# Side-chain replacements in a minibinder against a dienelactone hydrolase family protein

The target was a dienelactone hydrolase family protein from Sphingomonas sp., possibly a single domain of it. Its site comprised a largely hydrophobic β-strand and the surrounding helices and loops.

Target sequence: MKNDIEINADPWAYQDGGVQLRGELYRPPTVSNGAAVLVVHEADGIGGNVREHCRRLAKLGYIAAAADMHGEGRVLQGDEMHAALATFRADPAHLRRRVRAALDALCELDGVQANRVAAIGFCFGGMTVLELA

Starting binder, 83 residues: LKKEDLPYDLKEDYDIVIVFFDKDGDAVPVGLYNEDKNEFFTYYDDDDDDEDISIRYEKEDGKNYLVFKFFGDEIKLELDSLN

Folding the sequences together gives this model.
């Protein structure tokens, strides 16, 4: 069974201080509208909610980029997840550098205009994108 | 709009945050949503008449939506699907 609209995630690799970040990039199936949206995941990592929003944005003509805050595309749960969040909360400068690396990488992509970029974050991602404001 | 002008409380998490950037890297506008309190805040630069970007909250038929316009397109996010 195929999707009626073929919006597949492309691997989107970037780095922050030697940490390999494995995000996901969603491109319009038609001509891009020239705008892009950075999407930052909930506490556990890139999951269904973020992916669905990225696909919806791409269907509307945006380049949508799901950031990886945990490294190596990891999806965390339980104590490991809470420890990761606690580390970010204890070091806002680190949180800011991590999300800024994603924003900078998005802005360097072909077809992305830095003056037509937005960032949206869910839960933990919300706290995260506030560091960009 | 500047970061120090936001109602930023480090102990409070927002369920959805949206930030838009101009070509100088300044955030304009910012939208913040807290589901538990059912509160939505927007912050605009008073001097920035950017008609291509807007954010609002809508409630329709028992469903809650974050509606934003980003360069001519209106994007409607159903908030209830986040739970």
């Amino acid at each position: 069974m195929k999707n009626d609209i073929e919006i597949n995630a492309d691997p989107w690799a970037y780095q922050d201080g030697g940490v390999q970040l494995r995000g996901e990039l969603y491109r319009p199936p038609t001509v891009s509208n020239g705008a892009a949206v950075l999407v930052v995941h909930e506490a556990d990592g890139i999951g269904g909610n973020v992916r669905e929003h990225c696909r919806r944005l791409a269907k509307l003509g945006y380049i949508a980029a799901a950031a990886d805050m945990h490294g190596e595309g990891r999806v965390l749960q339980g104590d490991e997840m809470h420890a990761a969040l606690a580390t970010f909360r204890a070091d806002p400068a680190h949180l800011r550098r991590r999300v800024r690396a994603a924003l900078d990488a998005l802005c360097e992509l072909d077809g992305v205009q830095a003056n037509r970029v937005a960032a949206i974050g869910f839960c933990f991602g919300g706290m995260t994108v506030l560091e960009l404001a | 709009l500047k970061k120090e002008d936001l109602p930023y409380d480090l102990k409070e998490d927002y369920d959805i945050v949206i930030v838009f950037f101009d070509k100088d890297g300044d955030a304009v506008p910012v939208g913040l949503y807290n589901e538990d309190k059912n509160e939505f805040f927007t912050y605009y630069d008073d001097d920035d008449d950017d008609e291509d970007i807007s954010i609002r909250y809508e409630k329709e038929d028992g469903k809650n939506y974050l509606v934003f316009k980003f360069f001519g397109d209106e994007i409607k996010l159903e908030l209830d699907s986040l739970n």

Binder strand 2 paired with target V117 to C123 through backbone hydrogen bonds, while binder strands 6 and 7 met the region around target Y62. All structures and outcomes here were predicted computationally, and none was checked by experiment. Each step made replacements in the parent, the best binder up to that point.

## Step 1: V19I and L77I

Binder V19 lay against target V129, and binder L77 against target H53. Replacing both with isoleucine was predicted to strengthen binding, giving a new parent. Both contacts persisted, I19 also reached target A133, and binder Y14 gained a backbone hydrogen bond to target C123. The extra carbon at 19 may have filled space beside the helix, although neither replacement was tried alone.

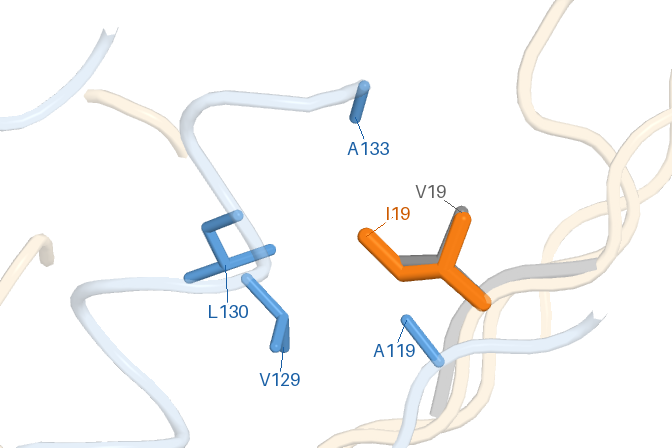
V19I beside target V129 and A133, with the old side chain gray, the new one orange and target residues blue. The close-ups each come from a single predicted structure, whose polar contacts are dashed; some don't hold up in repeat predictions, and the text doesn't count them.

## Step 2: V17I and F21H

On binder strand 2, V17 touched target G126, V129 and L130, while F21 contacted target L103, V117, A118 and L132. The variant was far inferior by the score and had no reliable pose. Isoleucine may have crowded the helix, or polar histidine may have suited the hydrophobic pocket poorly.

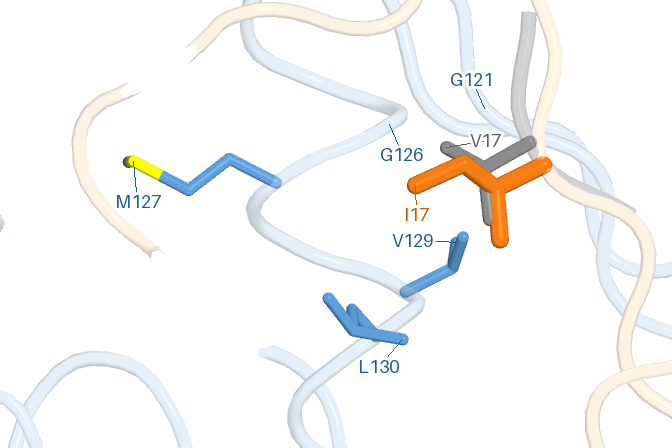
V17I near target G126, V129 and L130.

## Step 3: F70Y and F71M

Binder F70, on strand 6, nestled among target A35, V37, Y62 and R116 to A118; the adjacent loop residue F71 leaned on target R116. These replacements were predicted to weaken binding. Neither new residue held a steady contact, although binder D73 gained a salt bridge to target R116. Tyrosine's hydroxyl was possibly hard to accommodate in the pocket.

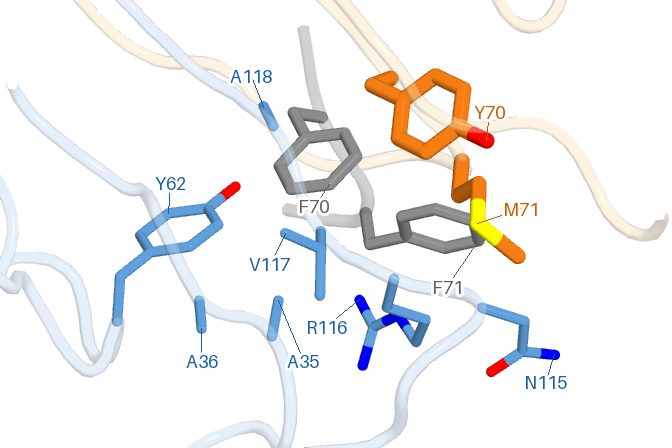
F70Y and F71M near target Y62, R116 and A118.

## Step 4: I19K and F70L

Binder I19 faced target V129 and A133, and binder F70 filled the pocket beside target Y62. By the model, the variant was much less likely to bind. It could not be placed with confidence, plausibly because lysine brought charge into a nonpolar site and leucine lacked the ring's broad surface.

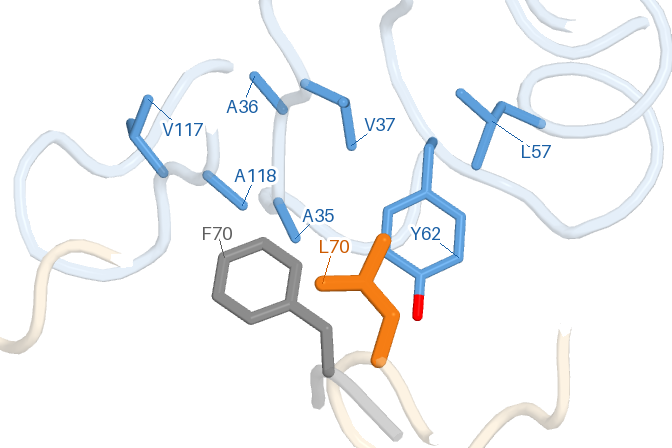
F70L near target V37, Y62 and A118.

## Step 5: V17P and A27S

The backbone of binder V17 bonded to target G121, and A27, on binder strand 3, touched target A133. The pair was predicted to be severely damaging, and no dependable complex emerged. Proline lacks an amide hydrogen and probably disrupted strand pairing; serine's share was unresolved.

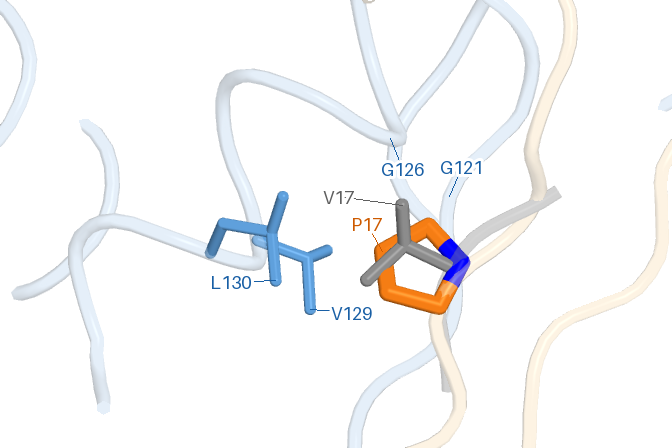
V17P near target G121, G126 and V129.

## Step 6: I18L and F71A

Binder I18 rested on target I120, and binder F71 on target R116. The result was inferior by the score. L18 kept its contact, whereas A71 touched target Y62 instead, as did binder D73. Lost aromatic packing against arginine, or leucine's lower strand preference, could have been responsible.

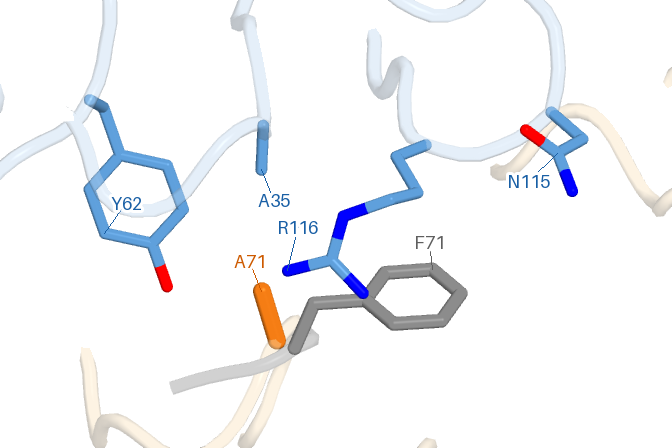
F71A near target Y62 and R116.

## Step 7: K11D and L32I

Binder loop residue K11 had no stable partner, while L32, on strand 3, touched target L130. Weaker binding was predicted. Neither new residue engaged the target steadily, and the salt bridge with target R89 passed from binder D13 to E12. Isoleucine, which branches nearer the backbone, may have fallen short of the helix.

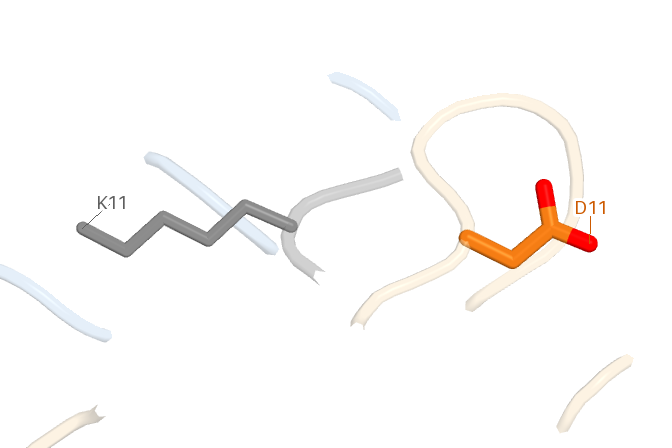
K11D, with the old binder laid onto the new pose and no target residue near enough to draw.

## Step 8: D15Q, F21V and F71M

Binder D15 paired with the backbone of target C123, F21 occupied the pocket at target L103, and F71 met target R116. The model rated this variant less likely to bind. Q15 and M71 retained their partners, but V21 lost target A118 and L132, suggesting an underfilled pocket.

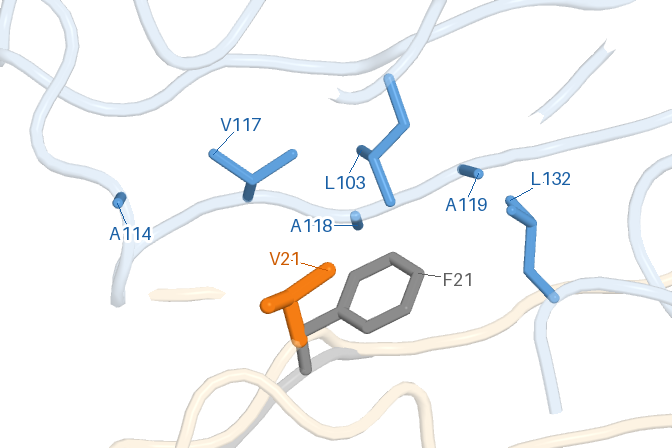
F21V near target L103, V117 and L132.

## Step 9: K11D and I16D

Binder K11 made no lasting contact, whereas I16, on strand 2, covered target I120 and F122. Predicted binding weakened sharply, with no credible pose. Since K11D had accompanied a smaller loss in step 7, the likelier cause was placing aspartate at 16 against hydrophobic side chains.

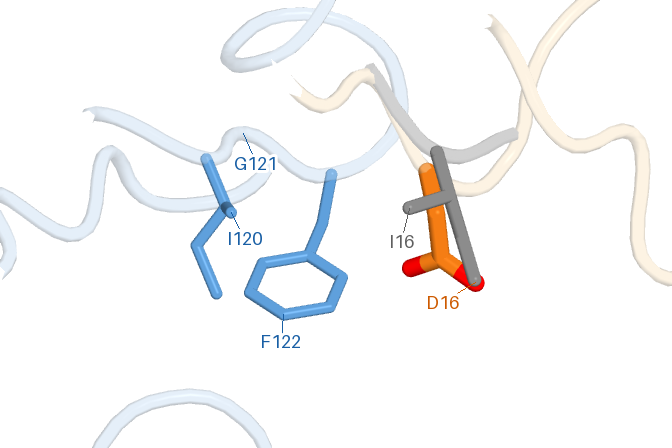
I16D near target I120 and F122.

## Step 10: F21Q and F70W

Binder F21 and F70 both contacted target V117 and A118. Replacing them was predicted to be highly damaging, and the binder's position became uncertain. Glutamine was perhaps too polar for one pocket, and tryptophan too bulky for the other.

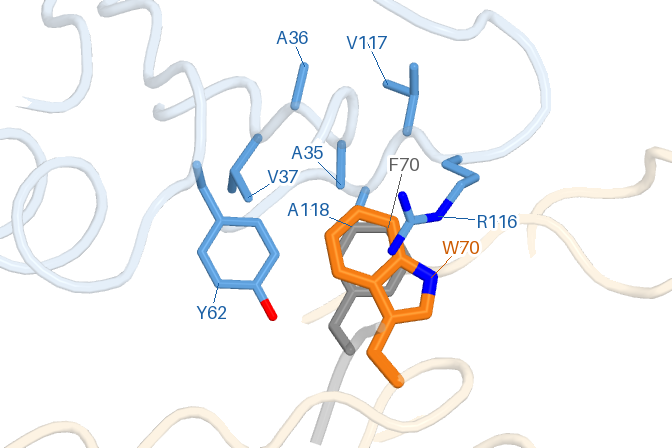
F70W near target V37, Y62 and A118.

## Step 11: D13I, I19L and F71E

Binder loop residue D13 formed a salt bridge with target R89, I19 touched target V129 and A133, and F71 met target R116. The combination was inferior by the score. I13 only grazed target R89, while L19 added target L132 and E71 formed a salt bridge with target R116. These gains may not have offset the losses, which included binder Y14's backbone bond.

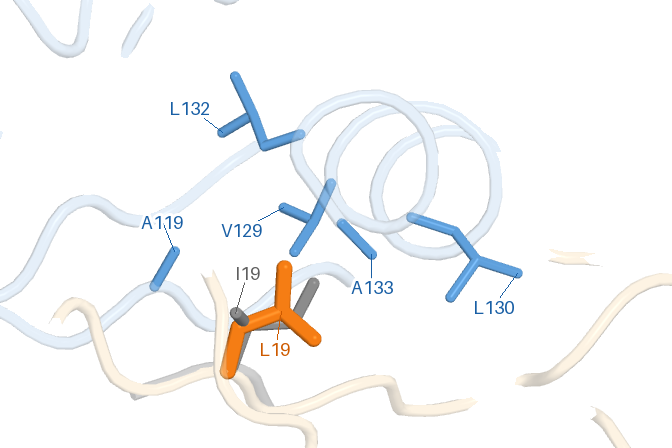
I19L near target V129, L132 and A133.

## Step 12: E4K and I75V

E4, on binder strand 1, had no steady contact; I75, on strand 7, lay against target L57, L60 and Y62. The pair was predicted to be advantageous and was carried forward. K4 remained unengaged and V75 kept the same partners. Binder D73 gained a hydrogen bond to target Y62 and binder I77 reached target I120, while binder Y14 and K76 lost hydrogen bonds. Strand 7 may have settled more favorably.

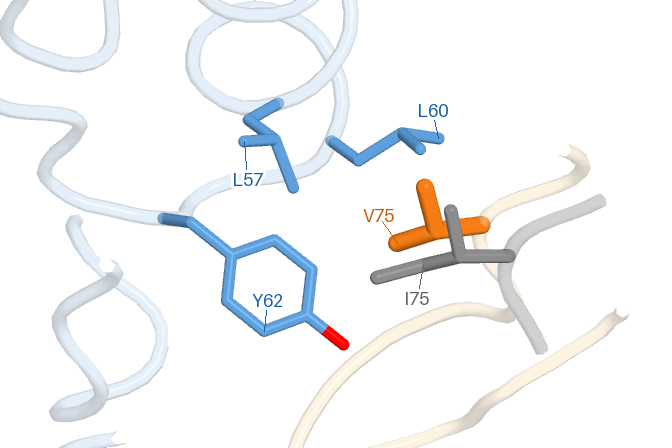
I75V near target L57, L60 and Y62.

## Step 13: D13I, I18V and L82I

Binder D13 paired with target R89, I18 rested on target I120, and loop residue L82 brushed target F122. By the score, the variant was markedly inferior. I13 traded the salt bridge for contact with target C123 and M127, V18 kept its partner, and I82 settled against target F122. Valine may have covered target I120 less fully, but the contacts did not explain so large a loss.

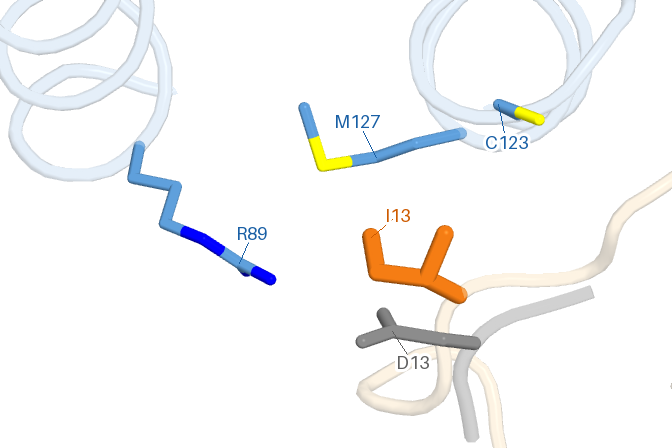
D13I near target R89, C123 and M127.

## Step 14: D15S, I19T and G72A

Binder D15 bonded to target C123, I19 touched target V129 and L130, and loop residue G72 skimmed target N33 and Y62. The replacements were predicted to weaken binding greatly. Strand pairing survived and A72 still grazed target Y62, but T19 lost target L130. A hydroxyl in a nonpolar site, or a less flexible loop, may have been costly.

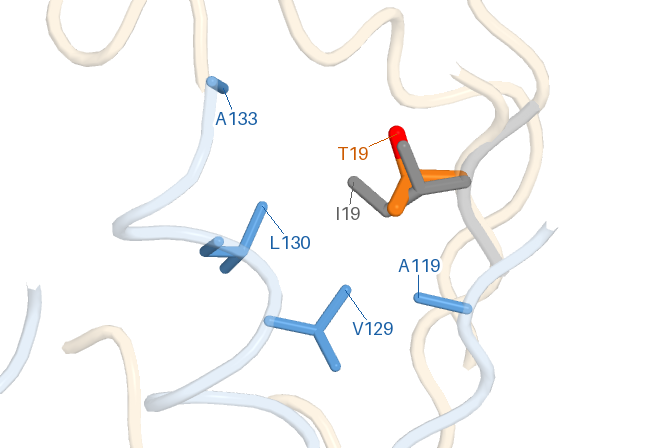
I19T near target A119, V129 and L130.

## Step 15: D13I and I16V

Binder D13 engaged target R89, and binder I16 covered target I120 and F122. Binding became less likely, by the model. I13 found no stable partner, while V16 kept both of its own. The lost salt bridge or reduced hydrophobic bulk may have contributed.

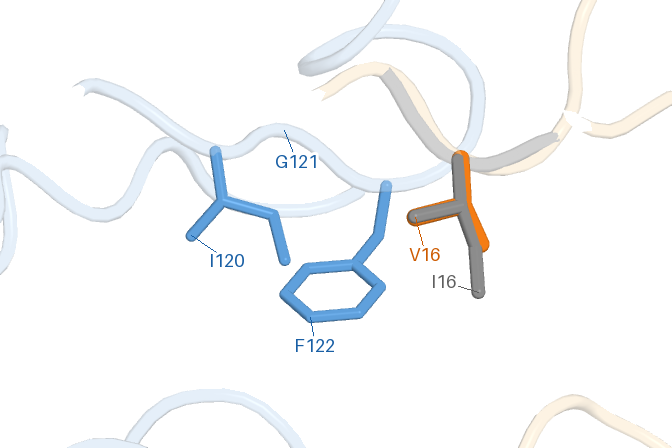
I16V near target I120 and F122.

## Step 16: D73K, V75I and S81D

On binder strand 7, D73 touched target L60 and hydrogen-bonded to target Y62, while V75 met target L57, L60 and Y62. Binder loop residue S81 had no steady contact. The variant was superior by the score and became the parent. K73 kept the hydrogen bond and also lay against target Y62, I75 touched target L57 and Y62, and D81 stayed free. Binder F21, F68 and F70 gained contacts, although D13 lost its salt bridge. Lysine's long aliphatic stem may have improved packing, but its effect was not isolated.

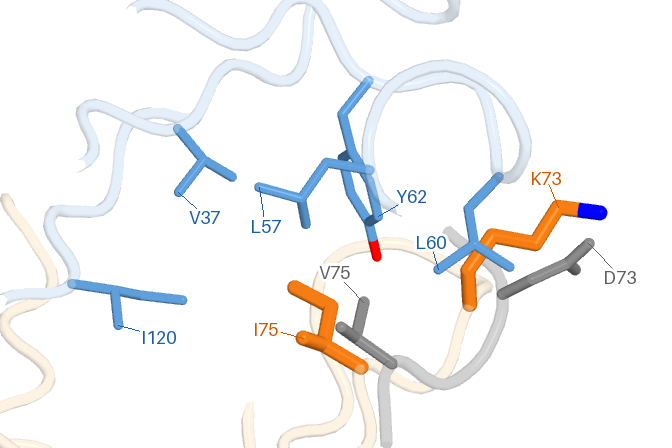
V75I and D73K near target L57, L60 and Y62.

## Step 17: K11N, I16V and I18V

Binder K11 lacked a partner, while I16 and I18 touched target F122 and I120, respectively. This set was predicted to be strongly damaging. N11 stayed unengaged and both valines kept those partners, so the contacts offered little explanation. I18V had also accompanied a large loss in step 13, suggesting that bulk at 18 mattered.

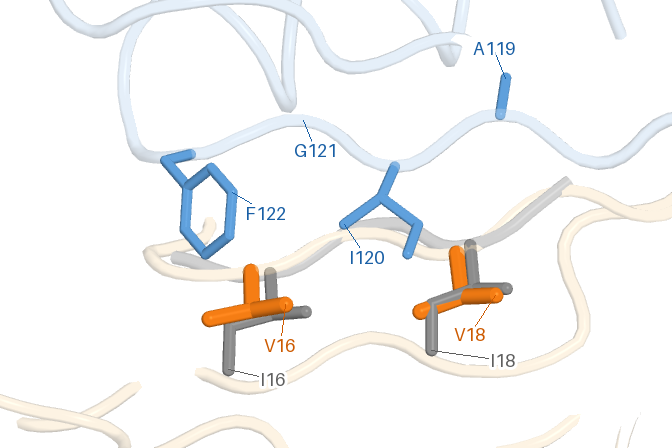
I16V and I18V near target I120 and F122.

## The final design and what the predictions favored

The best design came from step 16 and was far superior to the start by the score, with a confidently modelled interface. It carried E4K, V19I, D73K, L77I and S81D, position 75 having returned to isoleucine.

Final sequence: LKKKDLPYDLKEDYDIVIIFFDKDGDAVPVGLYNEDKNEFFTYYDDDDDDEDISIRYEKEDGKNYLVFKFFGKEIKIELDDLN

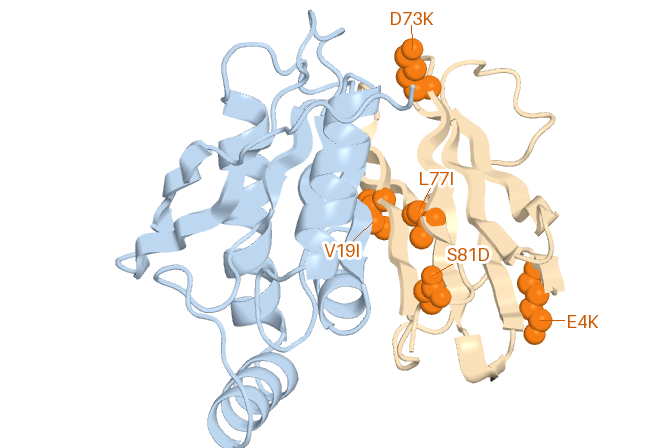
The final complex, with the target pale blue, the binder pale orange and side chains differing from the start as orange spheres.

The predictions favored a binder strand paired with target V117 to C123 and bearing β-branched hydrophobic residues: isoleucine at 16 and 18 over target F122 and I120, and valine at 17 and isoleucine at 19 toward target V129. They also favored phenylalanine at binder 21 and 70 for the pockets, and at 71 against target R116. On strand 7, the better designs had isoleucine or valine at 75 and isoleucine at 77, and the best had lysine at 73 beside target Y62. The salt bridge to target R89 appeared dispensable.

The model disfavored designs with polar or charged residues at binder 16, 19 or 21, proline in the pairing strand, smaller side chains at 16, 18 or 21, or substitutes for F70 and F71. Because every step combined replacements, these preferences for individual positions remained inferences.